# Mutations at the interface between a nanobody and a TetR family regulator

An arginine on one of the target's helices lay at the center of this site, surrounded by side chains and backbone from the nanobody's CDR3 loop. The target was a TetR family transcriptional regulator from Actinomycetes. All structures and changes in binding were computed, not measured.

Target sequence: MSERIIPDPEPDPYEDVSAALRDEFSEVHPATTVTRCIEAAHYGALEVTGHAHPGLVERIARKHLEVLALVASERG

Starting nanobody: EVQLVESGGGVVQPGGSLRLSCAASGFAFRTPMMYWYRQAAGIERELIASISSFELKPYVKSVKGRFTISRDNSENTMYLQMNSLRAEDTGLYYCAKDGLGPLIIDPGNPSNMDYWGQGTLVTVSS

Structure prediction before any mutation:
């Protein structure tokens, strides 16, 4: 069951990636931060390889989220 | 030049609804990730909702289930449908845009946004 109220769009290629990463980082990052890292990973993958499939995007986005978590933990 | 203009704010009773619009101009055919923030008096701007190029629509817990973000890419307009409004929703509502791309950005920090609208005031009072 979707929590969205709006009409169903086409299936989201990153819905499962988003759910997995939100769950993995639930104590560290807000959902919006996870979503932004998926966006960055998508465009990065397209730029480097010409392709952006969910497995690659998830791996790149996870590394971005790990970097953000480390920077936040080192802040005073 | 990118410009963002919010509209649709007003005065409403608790339990009521409002629909905000963010008309965007000055950017190419890309579908950028865009954000709604709000600012109550004496409080820093807080991110409340966002919409990605891929229909991901994360919300903060305080508005989830009550607010719905959407966009019409043919009109370069983003919307925020606000239902079941509460006094705590009173504030100045802003739409915002970052530079989008491969850069690592944390949108929880408002200083990472490249563009802001002027804001539209929402007042929820009985």
């Amino acid at each position: 069951m979707s929590e969205r109220i709006i009409p169903d769009p086409e299936p989201d290629p990153y819905e499962d990636v988003s759910a997995a990463l939100r769950d993995e980082f639930s104590e560290v990052h807000p959902a919006t931060t996870v979503t932004r890292c998926i966006e960055a990973a998508h465009y990065g993958a397209l730029e480097v390889t010409g392709h952006a499939h969910p497995g690659l995007v998830e791996r790149i986005a996870r590394k971005h989220l790990e970097v953000l978590a480390l920077v936040a933990s080192e802040r005073g | 030049e990118v410009q963002l203009v919010e509209s649709g704010g007003g005065v409403v009773q608790p339990g009521g609804s409002l629909r905000l619009s963010c008309a965007a101009s000055g950017f190419a055919f890309r579908t950028p990730m865009m954000y709604w923030y709000r600012q109550a008096a004496g409080i820093e701007r807080e991110l409340i909702a966002s919409i990605s190029s891929f229909e991901l629509k994360p919300y903060v817990k305080s508005v989830k289930g009550r607010f719905t973000i959407s966009r019409d890419n043919s009109e370069n307009t983003m919307y925020l449908q606000m239902n079941s409004l509460r006094a705590e929703d009173t504030g100045l509502y802003y739409c915002a845009k970052d530079g989008l791309g491969p850069l690592i950005i944390d949108p929880g920090n408002p200083s990472n946004m490249d563009y802001w609208g002027q804001g539209t005031l929402v007042t929820v009072s009985s």

Numbering runs sequentially along each chain, without an antibody scheme. The arginine, target R36, shared its helix with T32, T33, T35, E39 and Y43, and all three CDRs reached this surface. Each mutant was made from the reference, the best nanobody so far, and compared with it.

## D98W

The D98W mutant was predicted to bind far more weakly than the reference. In CDR3, D98 had formed a salt bridge with target R36. Tryptophan removed the charge and added bulk, either of which could explain why no reliable pose emerged.

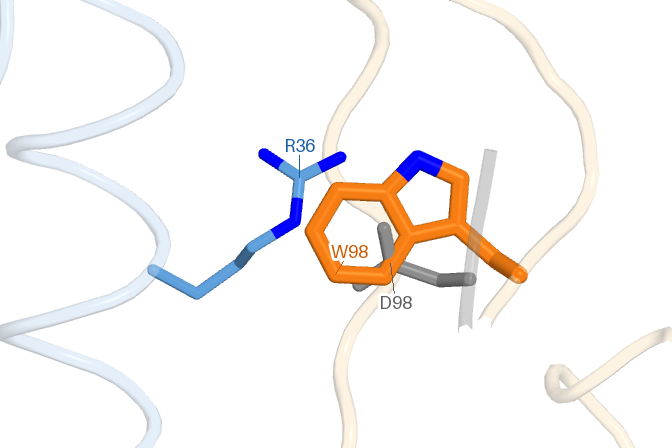
D98W overlaid on the reference pose, with the old side chain gray, the new one orange and target R36 blue. These views use one predicted model apiece and draw its polar contacts as dashes; a bond that most other predictions lack is treated as absent in the text.

## I104P

In a word, the prediction for I104P was better. Both side chains at this CDR3 position packed against target H64 and L68. Elsewhere, binder F54 lost its packing on target E39, and binder L56 lost target D12 and I38. These contacts did not explain the gain, although proline may have stiffened the loop. This mutant became the reference.

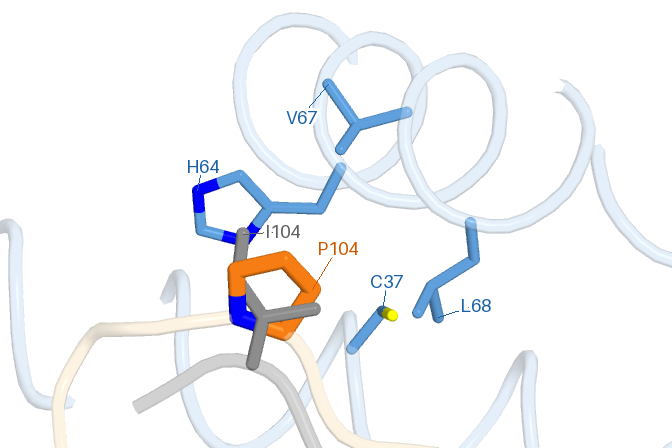
I104P beside target C37, H64, V67 and L68.

## P104Q

According to the prediction, P104Q bound far worse than the reference. Proline had rested against target H64 and L68, whereas the mutant could not be placed with confidence. A flexible, polar side chain probably suited this patch less than proline or isoleucine did.

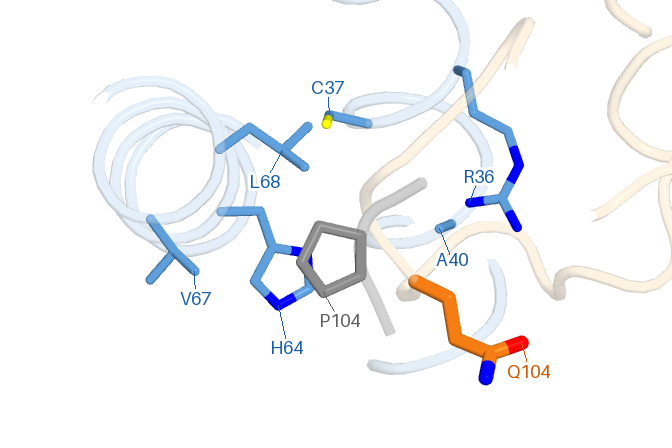
P104Q overlaid on the reference pose near target H64, V67 and L68.

## S53F/L56F/L100I

For S53F/L56F/L100I, the result was much poorer predicted binding. In CDR2, S53 had hydrogen-bonded to target E39 and Y43, while L56 lay against target Y14, S18 and T35. In CDR3, L100 had packed against target E39, A40 and Y43. No dependable complex emerged. Losing the serine hydroxyl or crowding CDR2 with rings may have hurt, but the effects could not be separated.

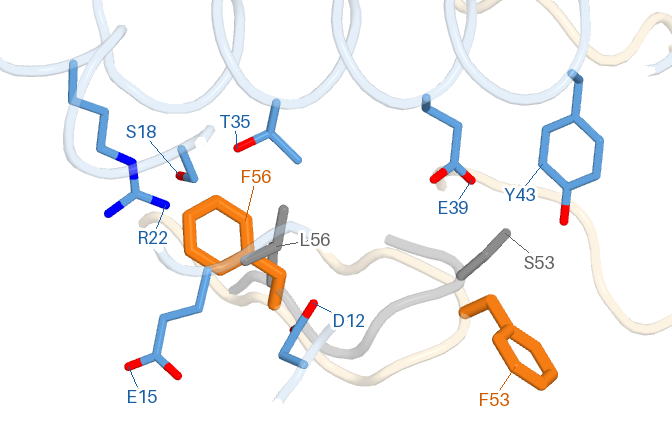
S53F and L56F overlaid on the reference pose near target S18, T35, E39 and Y43.

## E55Y

The E55Y mutant was predicted to bind more weakly than the reference. In CDR2, E55 had no persistent target contact, and tyrosine only grazed target D8 and E10. Binder F54 and L56 regained packing on target E39 and D12, respectively, so the contacts left the decline unexplained.

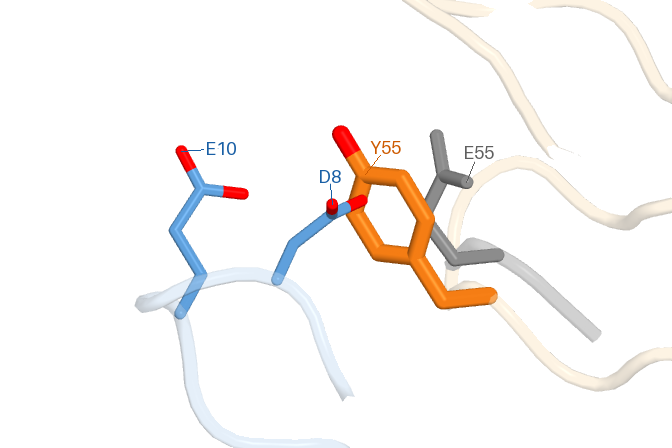
E55Y beside target D8 and E10.

## D106G

Put briefly, the prediction for D106G was far worse. In CDR3, D106 had hydrogen-bonded to target T33, and the mutant had no convincing pose. Removing the side chain probably cost that bond and may also have loosened the loop.

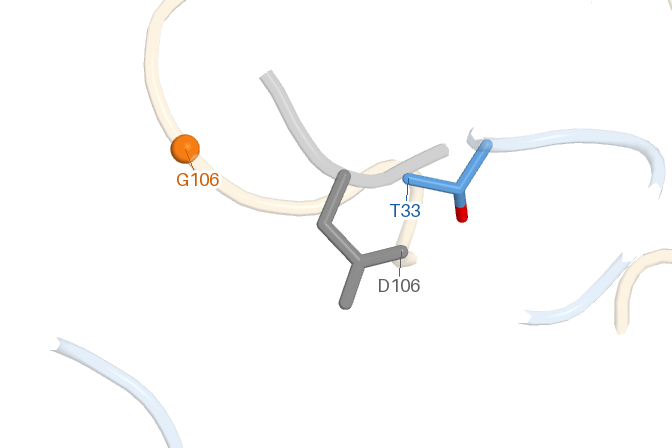
D106G overlaid on the reference pose near target T33.

## I105L

By the prediction, I105L bound about as well as the reference. Either isomer packed against target R36 from CDR3, and binder F54 recovered its contact with target E39. The position appeared tolerant of a change in aliphatic branching. The reference kept I105.

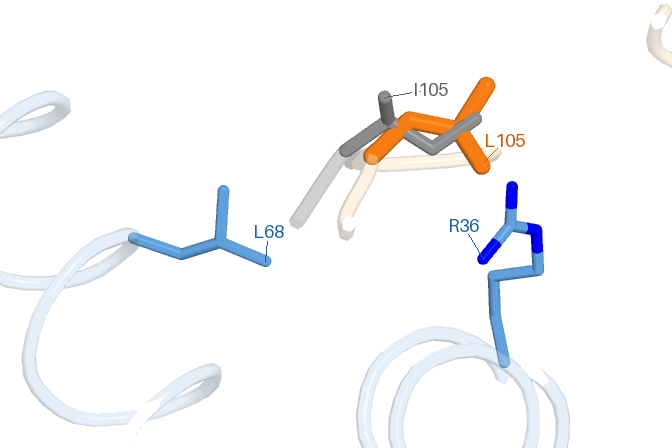
I105L beside target R36 and L68.

## L56Q/P102D

With L56Q/P102D, predicted binding improved. Where L56 had only packed against target Y14, S18 and T35, glutamine both packed against and hydrogen-bonded to target D12 and T35. In CDR3, P102 had brushed target A40 and H64. Aspartate instead lay against target Y43, close to the like charge of target E47. Binder M33 lost its packing on target E39.

An amide plausibly suited the polar surroundings of position 56, although neither mutation was tested alone. Both were carried forward.

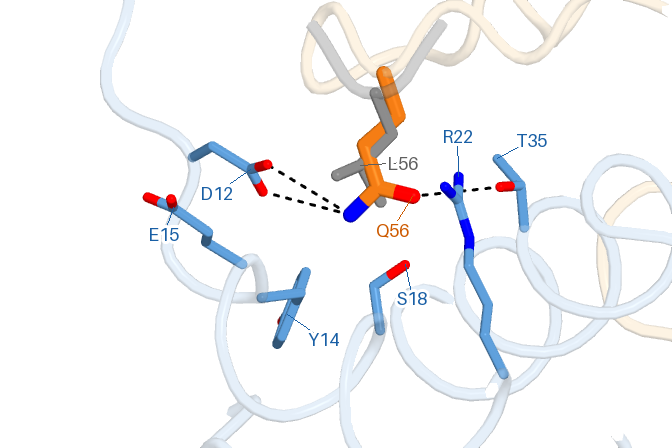
L56Q beside target D12, Y14, S18 and T35.

## Q56T

The Q56T mutant was expected to bind far more weakly than the reference. Glutamine had hydrogen-bonded to target D12 and T35, and with threonine the pose became uncertain. Although also polar, threonine may have been too short to span these partners.

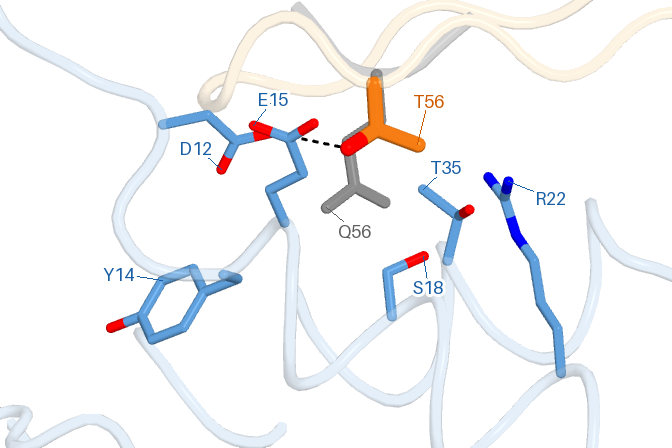
Q56T beside target D12, Y14, S18 and T35.

## F54H/P104L/D106N

In short, F54H/P104L/D106N fared far worse in the prediction. In CDR2, F54 had packed against target P13, Y14 and H42. In CDR3, P104 had met target H64 and L68, and D106 had hydrogen-bonded to target T33. The mutant gave no trustworthy pose. Ring polarity, loop rigidity and charge changed together, so no single mutation could be blamed.

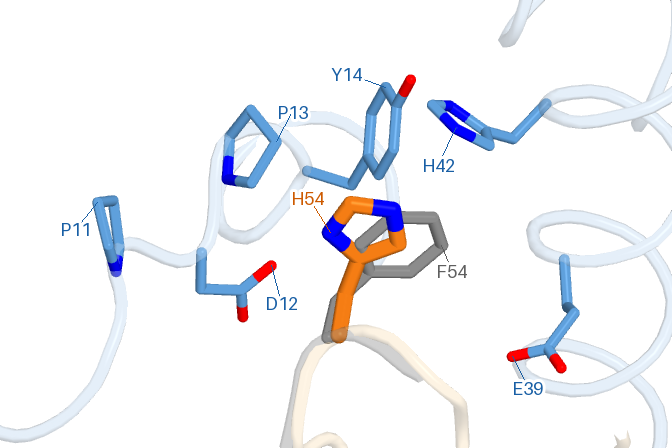
F54H overlaid on the reference pose near target P13, Y14 and H42.

## G101R

According to the prediction, G101R bound better than the reference. In that reference, G101 of CDR3 only skimmed target R36, E39 and A40. Arginine packed against target Y43, and laying a long, cationic side chain on an aromatic ring may have supplied the gain. The mutation was carried forward.

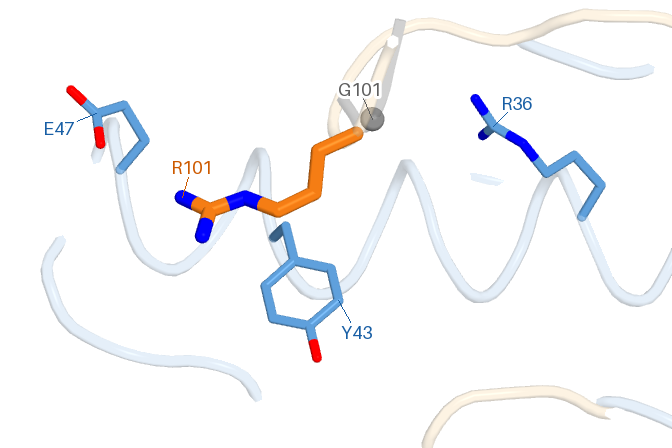
G101R beside target R36, Y43 and E47.

## Q56T

When Q56T was made in the new reference, predicted binding again fell sharply. Threonine kept a hydrogen bond to target D12 and packing on target T35, but lost glutamine's hydrogen bonds to target S18 and T35, consistent with insufficient reach.

The changes also spread. Binder S53 lost its bond and packing with target Y43, and binder M33 lost a backbone hydrogen bond with target E39, while binder P32 gained packing on both target residues.

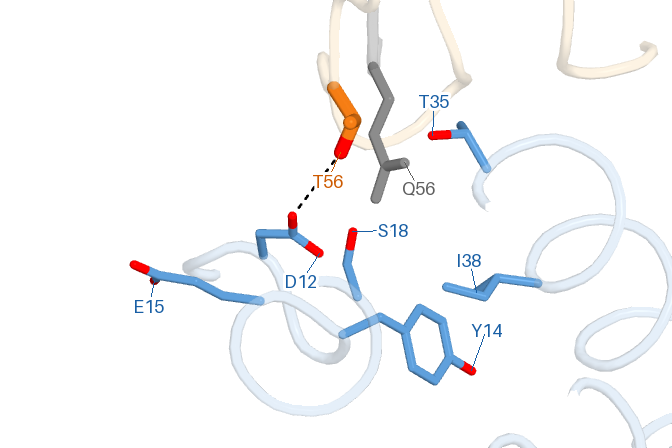
Q56T beside target D12, S18, T35 and I38.

## P107Y

The P107Y mutant was predicted to bind much more weakly than the reference. This CDR3 proline had nestled against target T32, T33 and R36, and its replacement left no reliable pose. Tyrosine was probably too large for so close an approach to the helix.

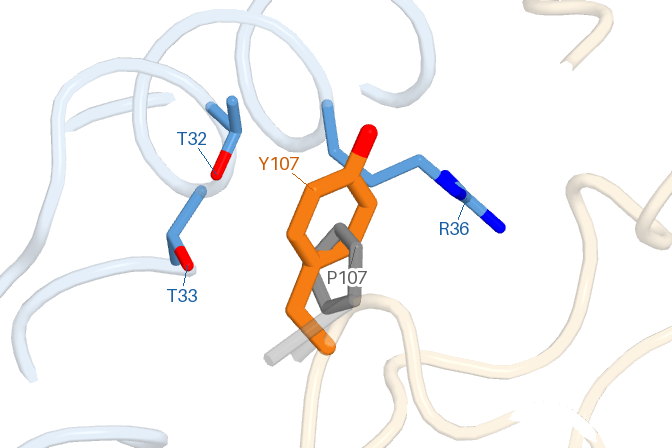
P107Y overlaid on the reference pose near target T32, T33 and R36.

## P32S/R101G/D102P

In a word, the prediction for P32S/R101G/D102P was better. In CDR1, residue 32 only grazed target E39, before and after. Binder positions 101 and 102 returned to their starting residues and gave up their packing on target Y43. G101 made a backbone hydrogen bond to target R36, P102 lightly touched target A40, Y43, G44, E47 and H64, and binder M33 regained packing on target E39.

Removing the negative charge near target E47 may have helped. Arginine's earlier advantage might likewise have depended on having D102 beside it, but no mutant isolated these effects. All three mutations entered the reference.

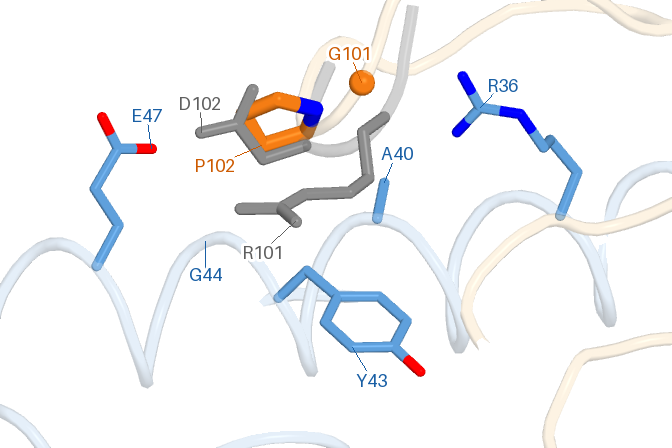
R101G and D102P beside target R36, A40, Y43 and E47.

## F54Q

As modelled, F54Q bound far worse than the reference. The phenyl ring had lain against the rings of target P13, Y14 and H42, and the mutant could not be positioned reliably. Glutamine presumably lacked the broad, nonpolar face that suited this patch.

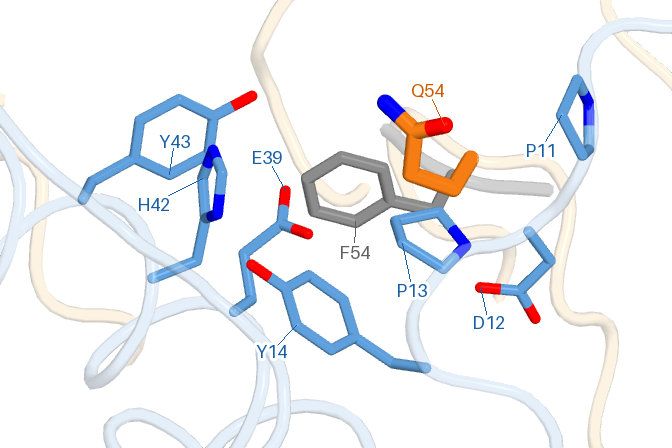
F54Q overlaid on the reference pose near target P13, Y14 and H42.

## S53K

For S53K, the result was a large drop in predicted binding. Lysine retained the backbone hydrogen bond to target E39, but lost serine's side-chain bonds to target E39 and Y43 and its packing on the latter. Binder M33 also lost its hold on target E39. Binder T31 traded packing on target Y43 for a backbone hydrogen bond, and binder P102 gained one with target H64. A small hydroxyl apparently fitted here better than a long cation, even beside a glutamate.

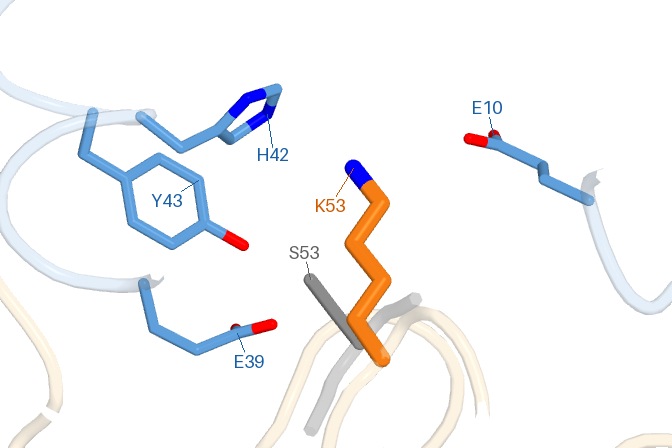
S53K beside target E39, H42 and Y43.

## M33R

The M33R mutant was predicted to bind far more weakly than the reference. In CDR1, M33 had packed against target T35, R36 and E39, with a backbone hydrogen bond to the last. No credible pose emerged for arginine, whose charge may have been repelled by target R36.

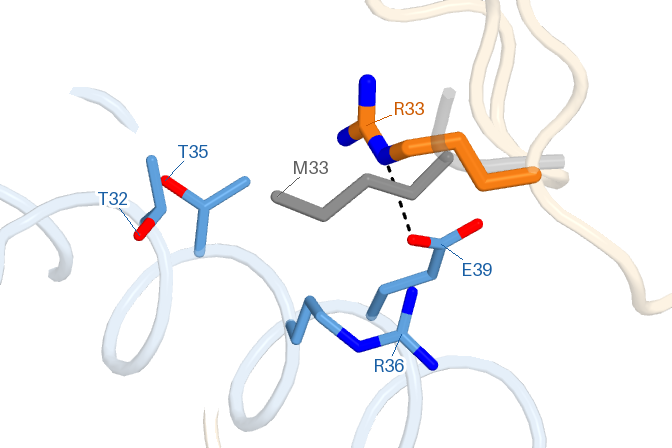
M33R overlaid on the reference pose near target T32, T35, R36 and E39.

## The final design and the target's preferences

Best design overall: EVQLVESGGGVVQPGGSLRLSCAASGFAFRTSMMYWYRQAAGIERELIASISSFEQKPYVKSVKGRFTISRDNSENTMYLQMNSLRAEDTGLYYCAKDGLGPLPIDPGNPSNMDYWGQGTLVTVSS

This nanobody differed from the start by P32S/L56Q/I104P. It was predicted to bind far better, and its interface was modelled with confidence.

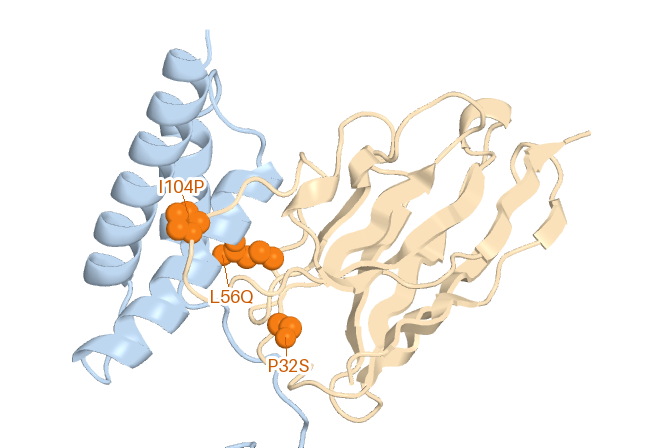
The final complex, with the target pale blue, the binder pale orange and the side chains changed by P32S/L56Q/I104P as orange spheres.

The predictions favored a CDR3 that enclosed target R36, using the negative charge of D98, the backbone of G101 and L103, an aliphatic residue at 105 and a compact proline at 107. They also favored aspartate at 106 for its bond to target T33, and proline at 104 against target H64 and L68.

In CDR2, the preferred side chains were a small hydroxyl at 53 for target E39 and Y43, a nonpolar ring at 54 for target P13, Y14 and H42, and an amide at 56 long enough to reach target D12, S18 and T35. Binder M33 supplied uncharged packing along the helix, while binder Y35, L47 and P58, none of them varied, covered target T32.

The predictions disfavored bulky rings at binder positions 98 and 107, tyrosine at 55, long cations at 33 and 53, glutamine at 54 and 104, threonine at 56 and glycine at 106.